# Nanobody variants against CbiX

The target is the cobalamin (vitamin B12) biosynthesis protein CbiX from Pseudomonadota.

Target sequence: MTHLLVVAHGSRQDSSNAEIRELVARLRKNCTLFASIDYAFLEIAKPSIKDALRQQIANGALDIVVLPYFLSAGRHVVTDIPEQIRQVSVDAPSIKIKIAPYLGASEKIDDLLIHLVFSSYY

Starting nanobody, numbered sequentially along the chain: DVQLVESGGGLVQPGGSLRLSCAASGFTFSTYDMGWFRQAPGKEREFIGAIDPAPNIEFYAVSEWGRFTISRDNSKNTLYLQMNSLRPEDTAVYYCAAILGFDFTEDSEYDYWGQGTLVTVSS

Backbone model:
């Protein structure tokens, strides 16, 4: 039974964080493939990655997929997210965590960009 | 002497499966992150995925997500790569490597390397 954690950067501007919370709310309504779908922020906003993971583990998660909601594979995707996950995994060695490809790496991103540009003409 | 020795390569048909092994000696295997890389003829070496020492964290490149599974057995000092749904584009020499650190997607950061095992996906 897989649990999903959507990880975003986090912002002092709460409207940006609210967009992530609303995205997860939509995913929960439209997707039944996961035992739970939650969000976390790398910095600034709550919950942190560590707190969100600990909550999923406390709720009985044994298998977690972390999805980086980032458009590019900078330091946050390659280093910072794995580092924070490792800090939790030390205390929970029986829990399996897979880090999915970040959003921007999707093969579908090209189609989305074209759609966004041309949707206002139709 | 540190050694990483890959095995299990060979010829397999498209859509098939193959399991690679990497036997490690000469270092404390259980403290290292382990990675798989591959290099197709005429191409740069590319990252496939990595697994932490515990193990409980797996990280995969986009093209291998969902098709490949990395695992390790610290009691046997062995790293594994289960490859499913193989495509001709997966034809390459496969390398295991060991890193003590966080930059596990960068081949230049790895401390120890195997000599590779050839996988050929062809009908």
């Amino acid at each position: 039974m897989t649990h999903l954690l959507v990880v975003a950067h986090g912002s002092r501007q709460d409207s940006s964080n609210a967009e992530i919370r609303e995205l997860v709310a939509r995913l929960r309504k439209n997707c039944t493939l996961f035992a739970s779908i939650d969000y976390a922020f790398l910095e600034i906003a709550k919950p942190s990655i560590k707190d969100a993971l600990r909550q999923q583990i406390a709720n009985g998660a044994l298998d977690i997929v972390v999805l980086p909601y980032f458009l590019s594979a900078g330091r946050h995707v390659v280093t910072d997210i794995p580092e924070q996950i490792r800090q939790v995994s030390v205390d929970a060695p029986s829990i399996k965590i897979k880090i999915a490809p970040y959003l921007g790496a999707s093969e579908k991103i090209d189609d989305l960009l074209i759609h966004l540009v041309f949707s206002s003409y139709y | 002497d540190v050694q990483l020795v890959e095995s299990g390569g060979g010829l397999v048909q498209p859509g098939g499966s193959l399991r690679l092994s990497c036997a490690a000696s000469g270092f404390t295997f259980s403290t290292y992150d382990m990675g798989w890389f591959r290099q197709a003829p005429g191409k740069e070496r590319e990252f496939i995925g990595a697994i932490d020492p515990a193990p409980n964290i797996e990280f995969y490149a986009v093209s291998e997500w969902g098709r490949f599974t990395i695992s390790r057995d610290n009691s046997k000092n062995t790293l594994y790569l289960q490859m499913n749904s193989l495509r001709p584009e997966d034809t390459a020499v496969y390398y295991c490597a060991a890193i003590l650190g966080f930059d596990f997607t960068e081949d230049s950061e790895y401390d120890y390397w195997g000599q590779g095992t050839l996988v050929t996906v062809s009908s």

All structures and outcomes here are computed predictions, with nothing measured in a lab.

## 1. F59R

How does F59R, in the binder's CDR2 loop, look for binding? Poor: predicted binding deteriorates sharply, and the starting design remains the parent.

Phe59 rests against Ile99 on a strand of the target. With arginine there, the nanobody has no reliable placement. A charged group is probably a poor substitute for an aromatic ring beside this hydrophobic side chain.

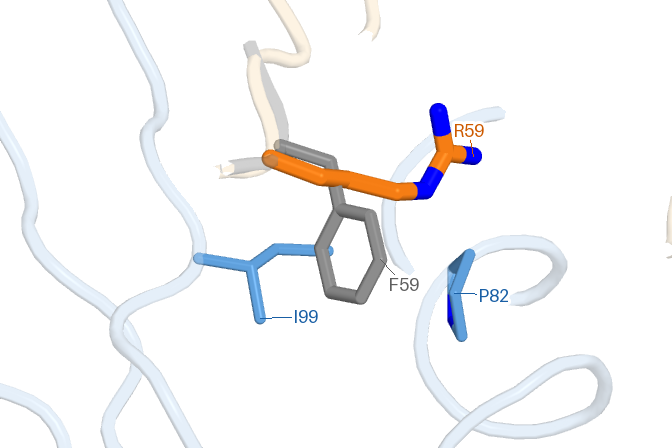
F59R near target Pro82 and Ile99, with the old side chain in gray, the new one in orange and target residues in blue. Throughout, dashed lines are the polar contacts of just the one model drawn; some don't hold up in repeat predictions, and the text doesn't count them.

## 2. I57Y

Does I57Y, also in CDR2, tend to improve or spoil binding? It is predicted to spoil it badly, so the parent stays.

Binder Ile57 nestles against target Ile85, Arg86 and Ser89 on a helix and Ile99 on a strand. The tyrosine candidate cannot be positioned with confidence. Its larger, hydroxyl-tipped ring may not fit where helix and strand meet.

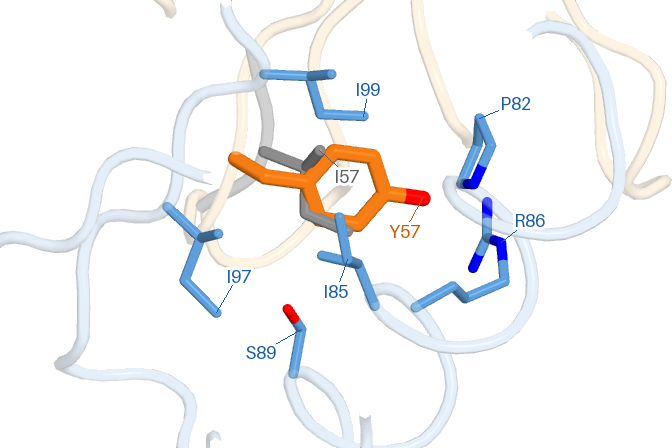
I57Y with target Pro82, Ile85, Arg86, Ser89, Ile97 and Ile99.

## 3. E58R

Would ordering the CDR2 swap E58R give a better binder than the parent? No, the prediction is a far worse one, and the swap is dropped.

Binder Glu58 forms backbone-to-backbone hydrogen bonds with target Ile97 and Ile99, as paired strands do, and lies against target Lys98. No dependable complex emerges with arginine. Placing a positive charge beside that lysine may contribute.

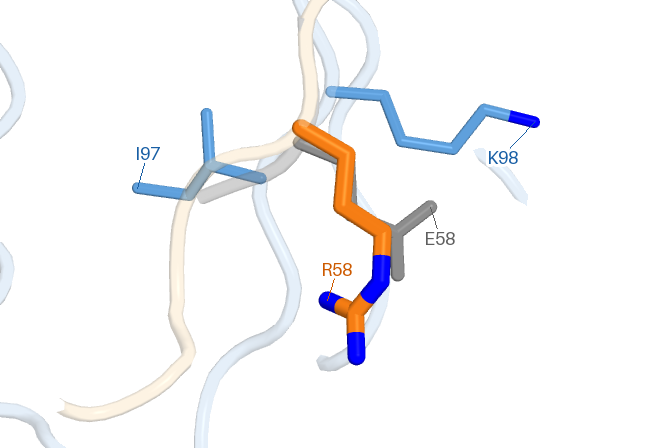
E58R beside target Ile97 and Lys98.

## 4. P53N

Does the candidate with P53N in CDR2 bind less or more avidly than the parent? More avidly, by prediction, and it becomes the new parent.

Binder residue 53 only grazes target Arg86, whether it is proline or asparagine. Elsewhere, binder Phe104 loses its packing against target Pro82, so the contacts do not explain the gain. Removing proline's backbone constraint might let CDR2 settle more comfortably.

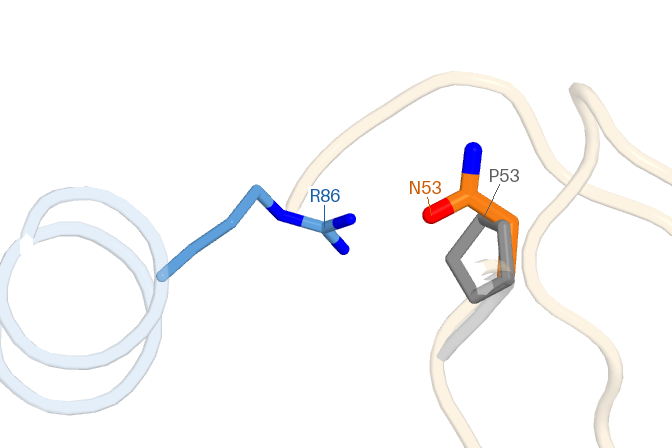
P53N near target Arg86.

## 5. N56F

What is the outlook for binding with N56F in CDR2? Poor: modelled binding falls steeply, and the parent keeps Asn56.

This asparagine hydrogen-bonds to the backbone of target Ser89, Ala92 and Ile95. It also touches target Pro93 and pairs its own backbone with that of target Ile97. A phenylalanine side chain cannot supply such hydrogen bonds, which likely explains why the candidate finds no convincing position on the target.

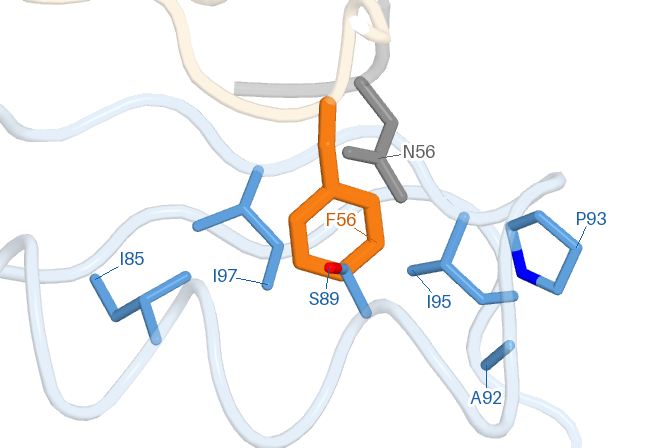
N56F among target Ile85, Ser89, Ala92, Pro93, Ile95 and Ile97.

## 6. E58V

Is E58V likely to improve or spoil binding? It is expected to spoil it severely and is not carried forward.

Valine generally suits strands, so it might seem able to preserve Glu58's backbone pairing with target Ile97 and Ile99. Yet the candidate's placement is uncertain. Because valine is neutral, repulsion from target Lys98 cannot explain both losses at this position. Perhaps its short, branched side chain lies poorly along that lysine.

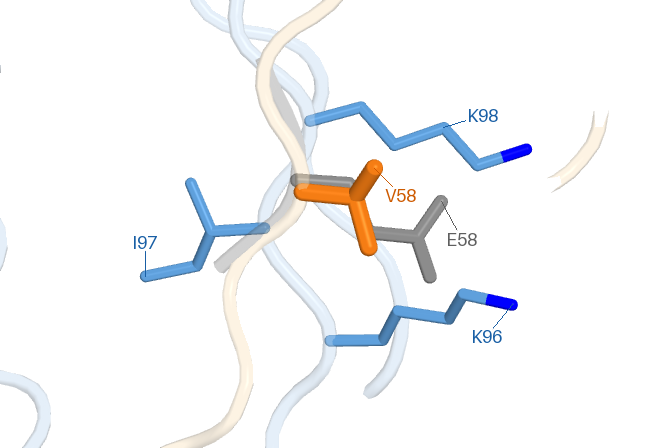
E58V, overlaid on the parent's pose, with target Lys96, Ile97 and Lys98.

## 7. F59R

Would F59R give a better binder now that the parent carries P53N? No, it is again predicted to be far worse, and Phe59 stays.

The parent still sets this ring against target Ile99, and arginine again leaves no trustworthy model of the complex. The same result in two backgrounds strengthens the inference that this spot needs hydrophobic contact.

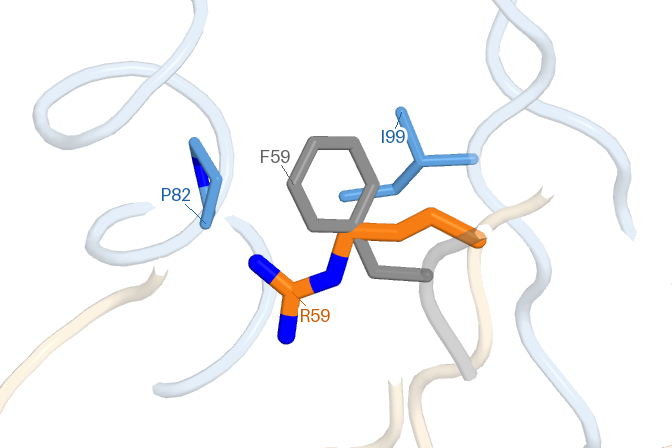
F59R with target Pro82 and Ile99.

## 8. F104W

With F104W in CDR3, does the nanobody bind less or more avidly? It is computed to bind more avidly, and the swap joins P53N in the parent.

Binder Phe104 only brushes Pro82 and Arg86 on the target's helix, whereas Trp104 sits against Pro82. The larger indole plausibly reaches a surface that the phenyl ring covers poorly, and aromatic faces are good partners for proline. The gain comes even though binder Ile57 loses its contact with target Ser89.

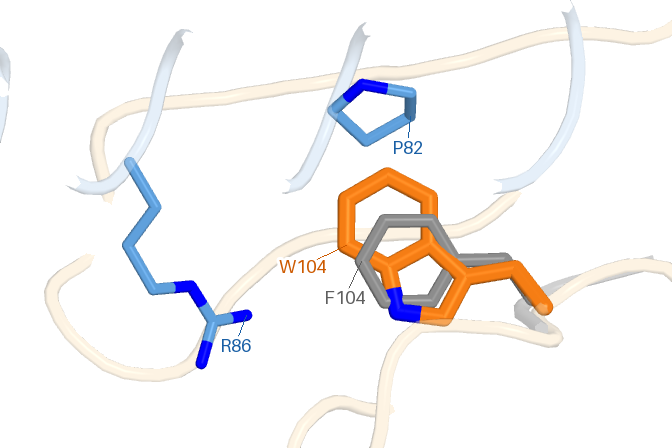
F104W beside target Pro82 and Arg86.

## 9. E58F

How does E58F look for binding? Unremarkable, with predicted binding about unchanged, so the parent retains Glu58.

Phe58 keeps the backbone hydrogen bonds to target Ile97 and Ile99 and lies against target Lys96 as well as Lys98. A negative charge therefore appears dispensable. Glutamate and phenylalanine may suit lysine in different ways, one complementing its charge and the other covering its hydrocarbon stem.

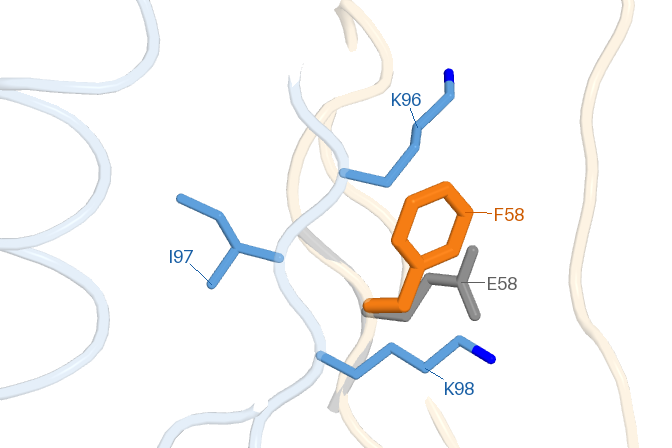
E58F with target Lys96, Ile97 and Lys98.

## 10. E58H

Does E58H tend to help or harm binding? In the prediction it harms it greatly, and the parent stands.

Glu58 pairs with the target's strand and touches its Lys98, but the histidine candidate has no clear docking arrangement. A ring alone is evidently not enough. Histidine is smaller and more polar than phenylalanine and lacks glutamate's negative charge, so it may partner the lysine well in neither way.

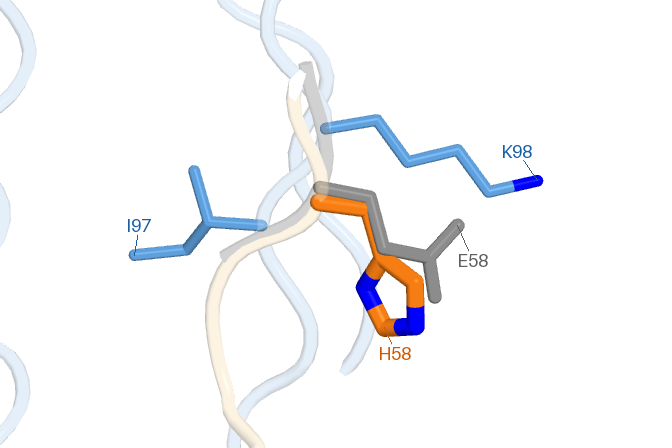
E58H next to target Ile97 and Lys98.

## 11. D111A

Would ordering D111A, in CDR3, give a better binder? No, a roughly equivalent one is expected, and the swap is not kept.

Neither Asp111 nor its alanine replacement makes consistent contact with the target. An unchanged result fits the removal of a charge that has no evident role at the interface.

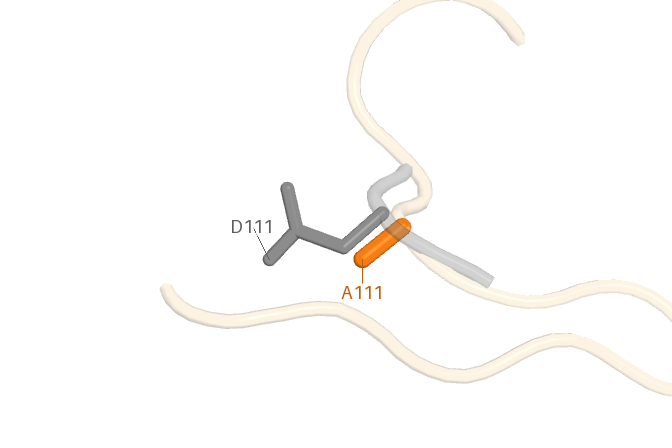
D111A, with no target residue near enough to be drawn.

## 12. P55G

Does the candidate with P55G in CDR2 bind less or more avidly than the parent? More avidly, as modelled, and P55G is carried forward with P53N and F104W.

Proline and glycine both make a backbone hydrogen bond to target Lys96, so the contacts leave the gain unexplained. Glycine allows backbone angles that proline forbids, which might ease the turn leading into binder Asn56 and the paired strand.

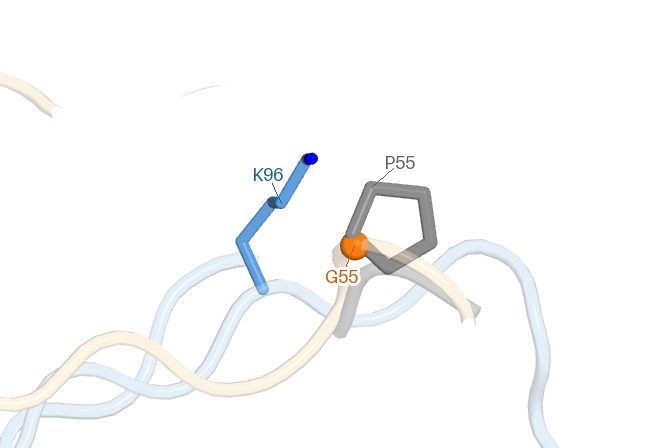
P55G beside target Lys96.

## 13. D103M

How does binding look with D103M in CDR3? Poor: it is predicted to deteriorate, and Asp103 stays.

Aspartate hardly reaches target Thr79, while methionine packs against it, and binder Ile57 regains contact with target Ser89. However, binder Asn56 loses its hydrogen bond to the backbone of target Ile95. The added packing may come at the cost of a subtle shift in CDR2 that outweighs it.

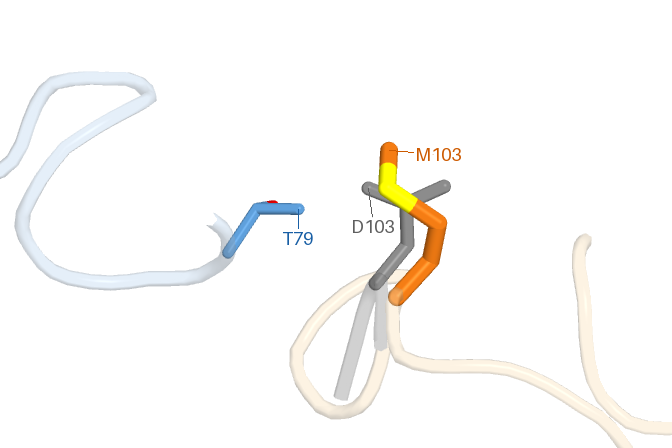
D103M near target Thr79.

## 14. I57P

Should I57P improve or spoil binding? It is predicted to spoil it drastically, leaving the parent in place.

Binder Ile57 contacts target Ile85, Arg86 and Ile99, and with proline no credible bound arrangement appears. Proline probably fills that space less well. Its rigid ring may also distort the backbone between binder Asn56 and Glu58, both of which pair with the target's strand.

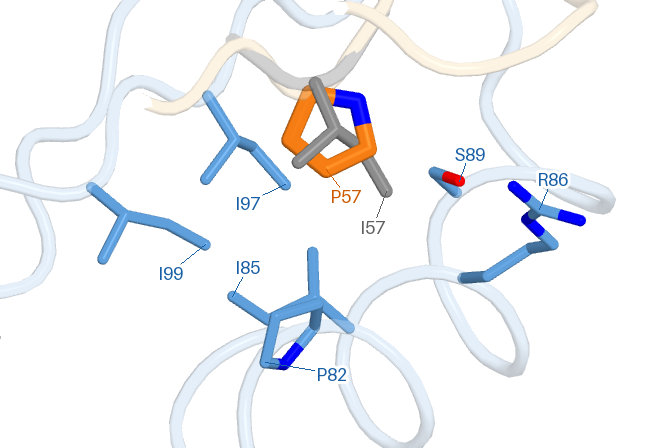
I57P, overlaid on the parent's pose, among target residues including Ile85, Arg86 and Ile99.

## 15. I57K

Would ordering I57K give a better binder than the parent? No, a much worse one is predicted, and Ile57 is retained.

This candidate cannot be placed reliably either. In the parent's arrangement, lysine would bring a positive charge close to target Ile85 and Ile99, which are hydrophobic, and to the like-charged Arg86. Together with the tyrosine and proline results, this suggests a site selective for both shape and nonpolar character.

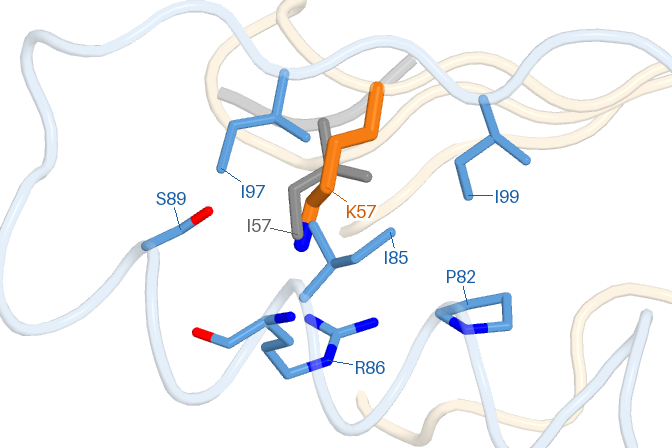
I57K with target Pro82, Ile85, Arg86, Ser89, Ile97 and Ile99.

## What this target wants from a binder

The best design in the series carries P53N, P55G and F104W. It ranks far above the start in predicted binding, and its interface is modelled with moderate confidence.

Final sequence: DVQLVESGGGLVQPGGSLRLSCAASGFTFSTYDMGWFRQAPGKEREFIGAIDNAGNIEFYAVSEWGRFTISRDNSKNTLYLQMNSLRPEDTAVYYCAAILGFDWTEDSEYDYWGQGTLVTVSS

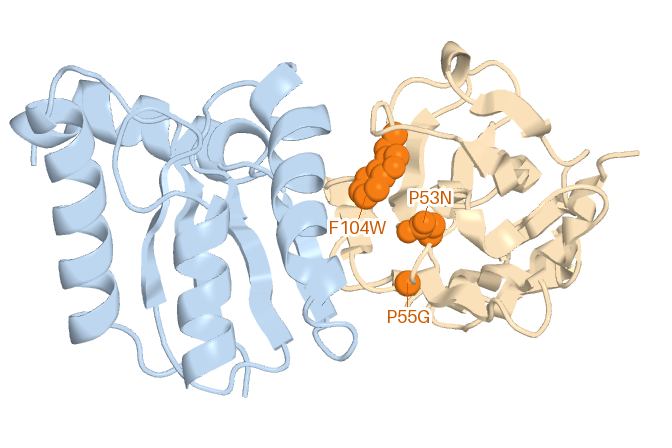
The whole final complex, with the target in pale blue, the binder in pale orange and the changes P53N, P55G and F104W as orange spheres.

The predictions favor a CDR2 that pairs its backbone with the target's strand at Ile97 and Ile99. Binder positions 56 to 59 appear to carry this interface. Position 56 suits asparagine, which hydrogen-bonds to the target's loop backbone, at Pro93 and Ile95 in the final model. Position 57 suits a branched hydrophobic side chain between helix and strand. Position 58 accepts glutamate or phenylalanine beside target Lys98, and position 59 suits an aromatic ring on target Ile99.

Around that core, the predictions prefer asparagine at binder position 53 and glycine at 55 over proline, and tryptophan at 104 against target Pro82. Binder Asp33 forms a salt bridge with target Arg86, and binder Phe102 lies along the target's helix. Framework residues Val62 and Trp65 cover the patch around target Pro101. None of these four is varied, so their importance is untested.

The predictions argue against phenylalanine at binder position 56; tyrosine, proline or lysine at 57; arginine, valine or histidine at 58; and arginine at 59. They also disfavor methionine at 103, less strongly, despite the packing it adds.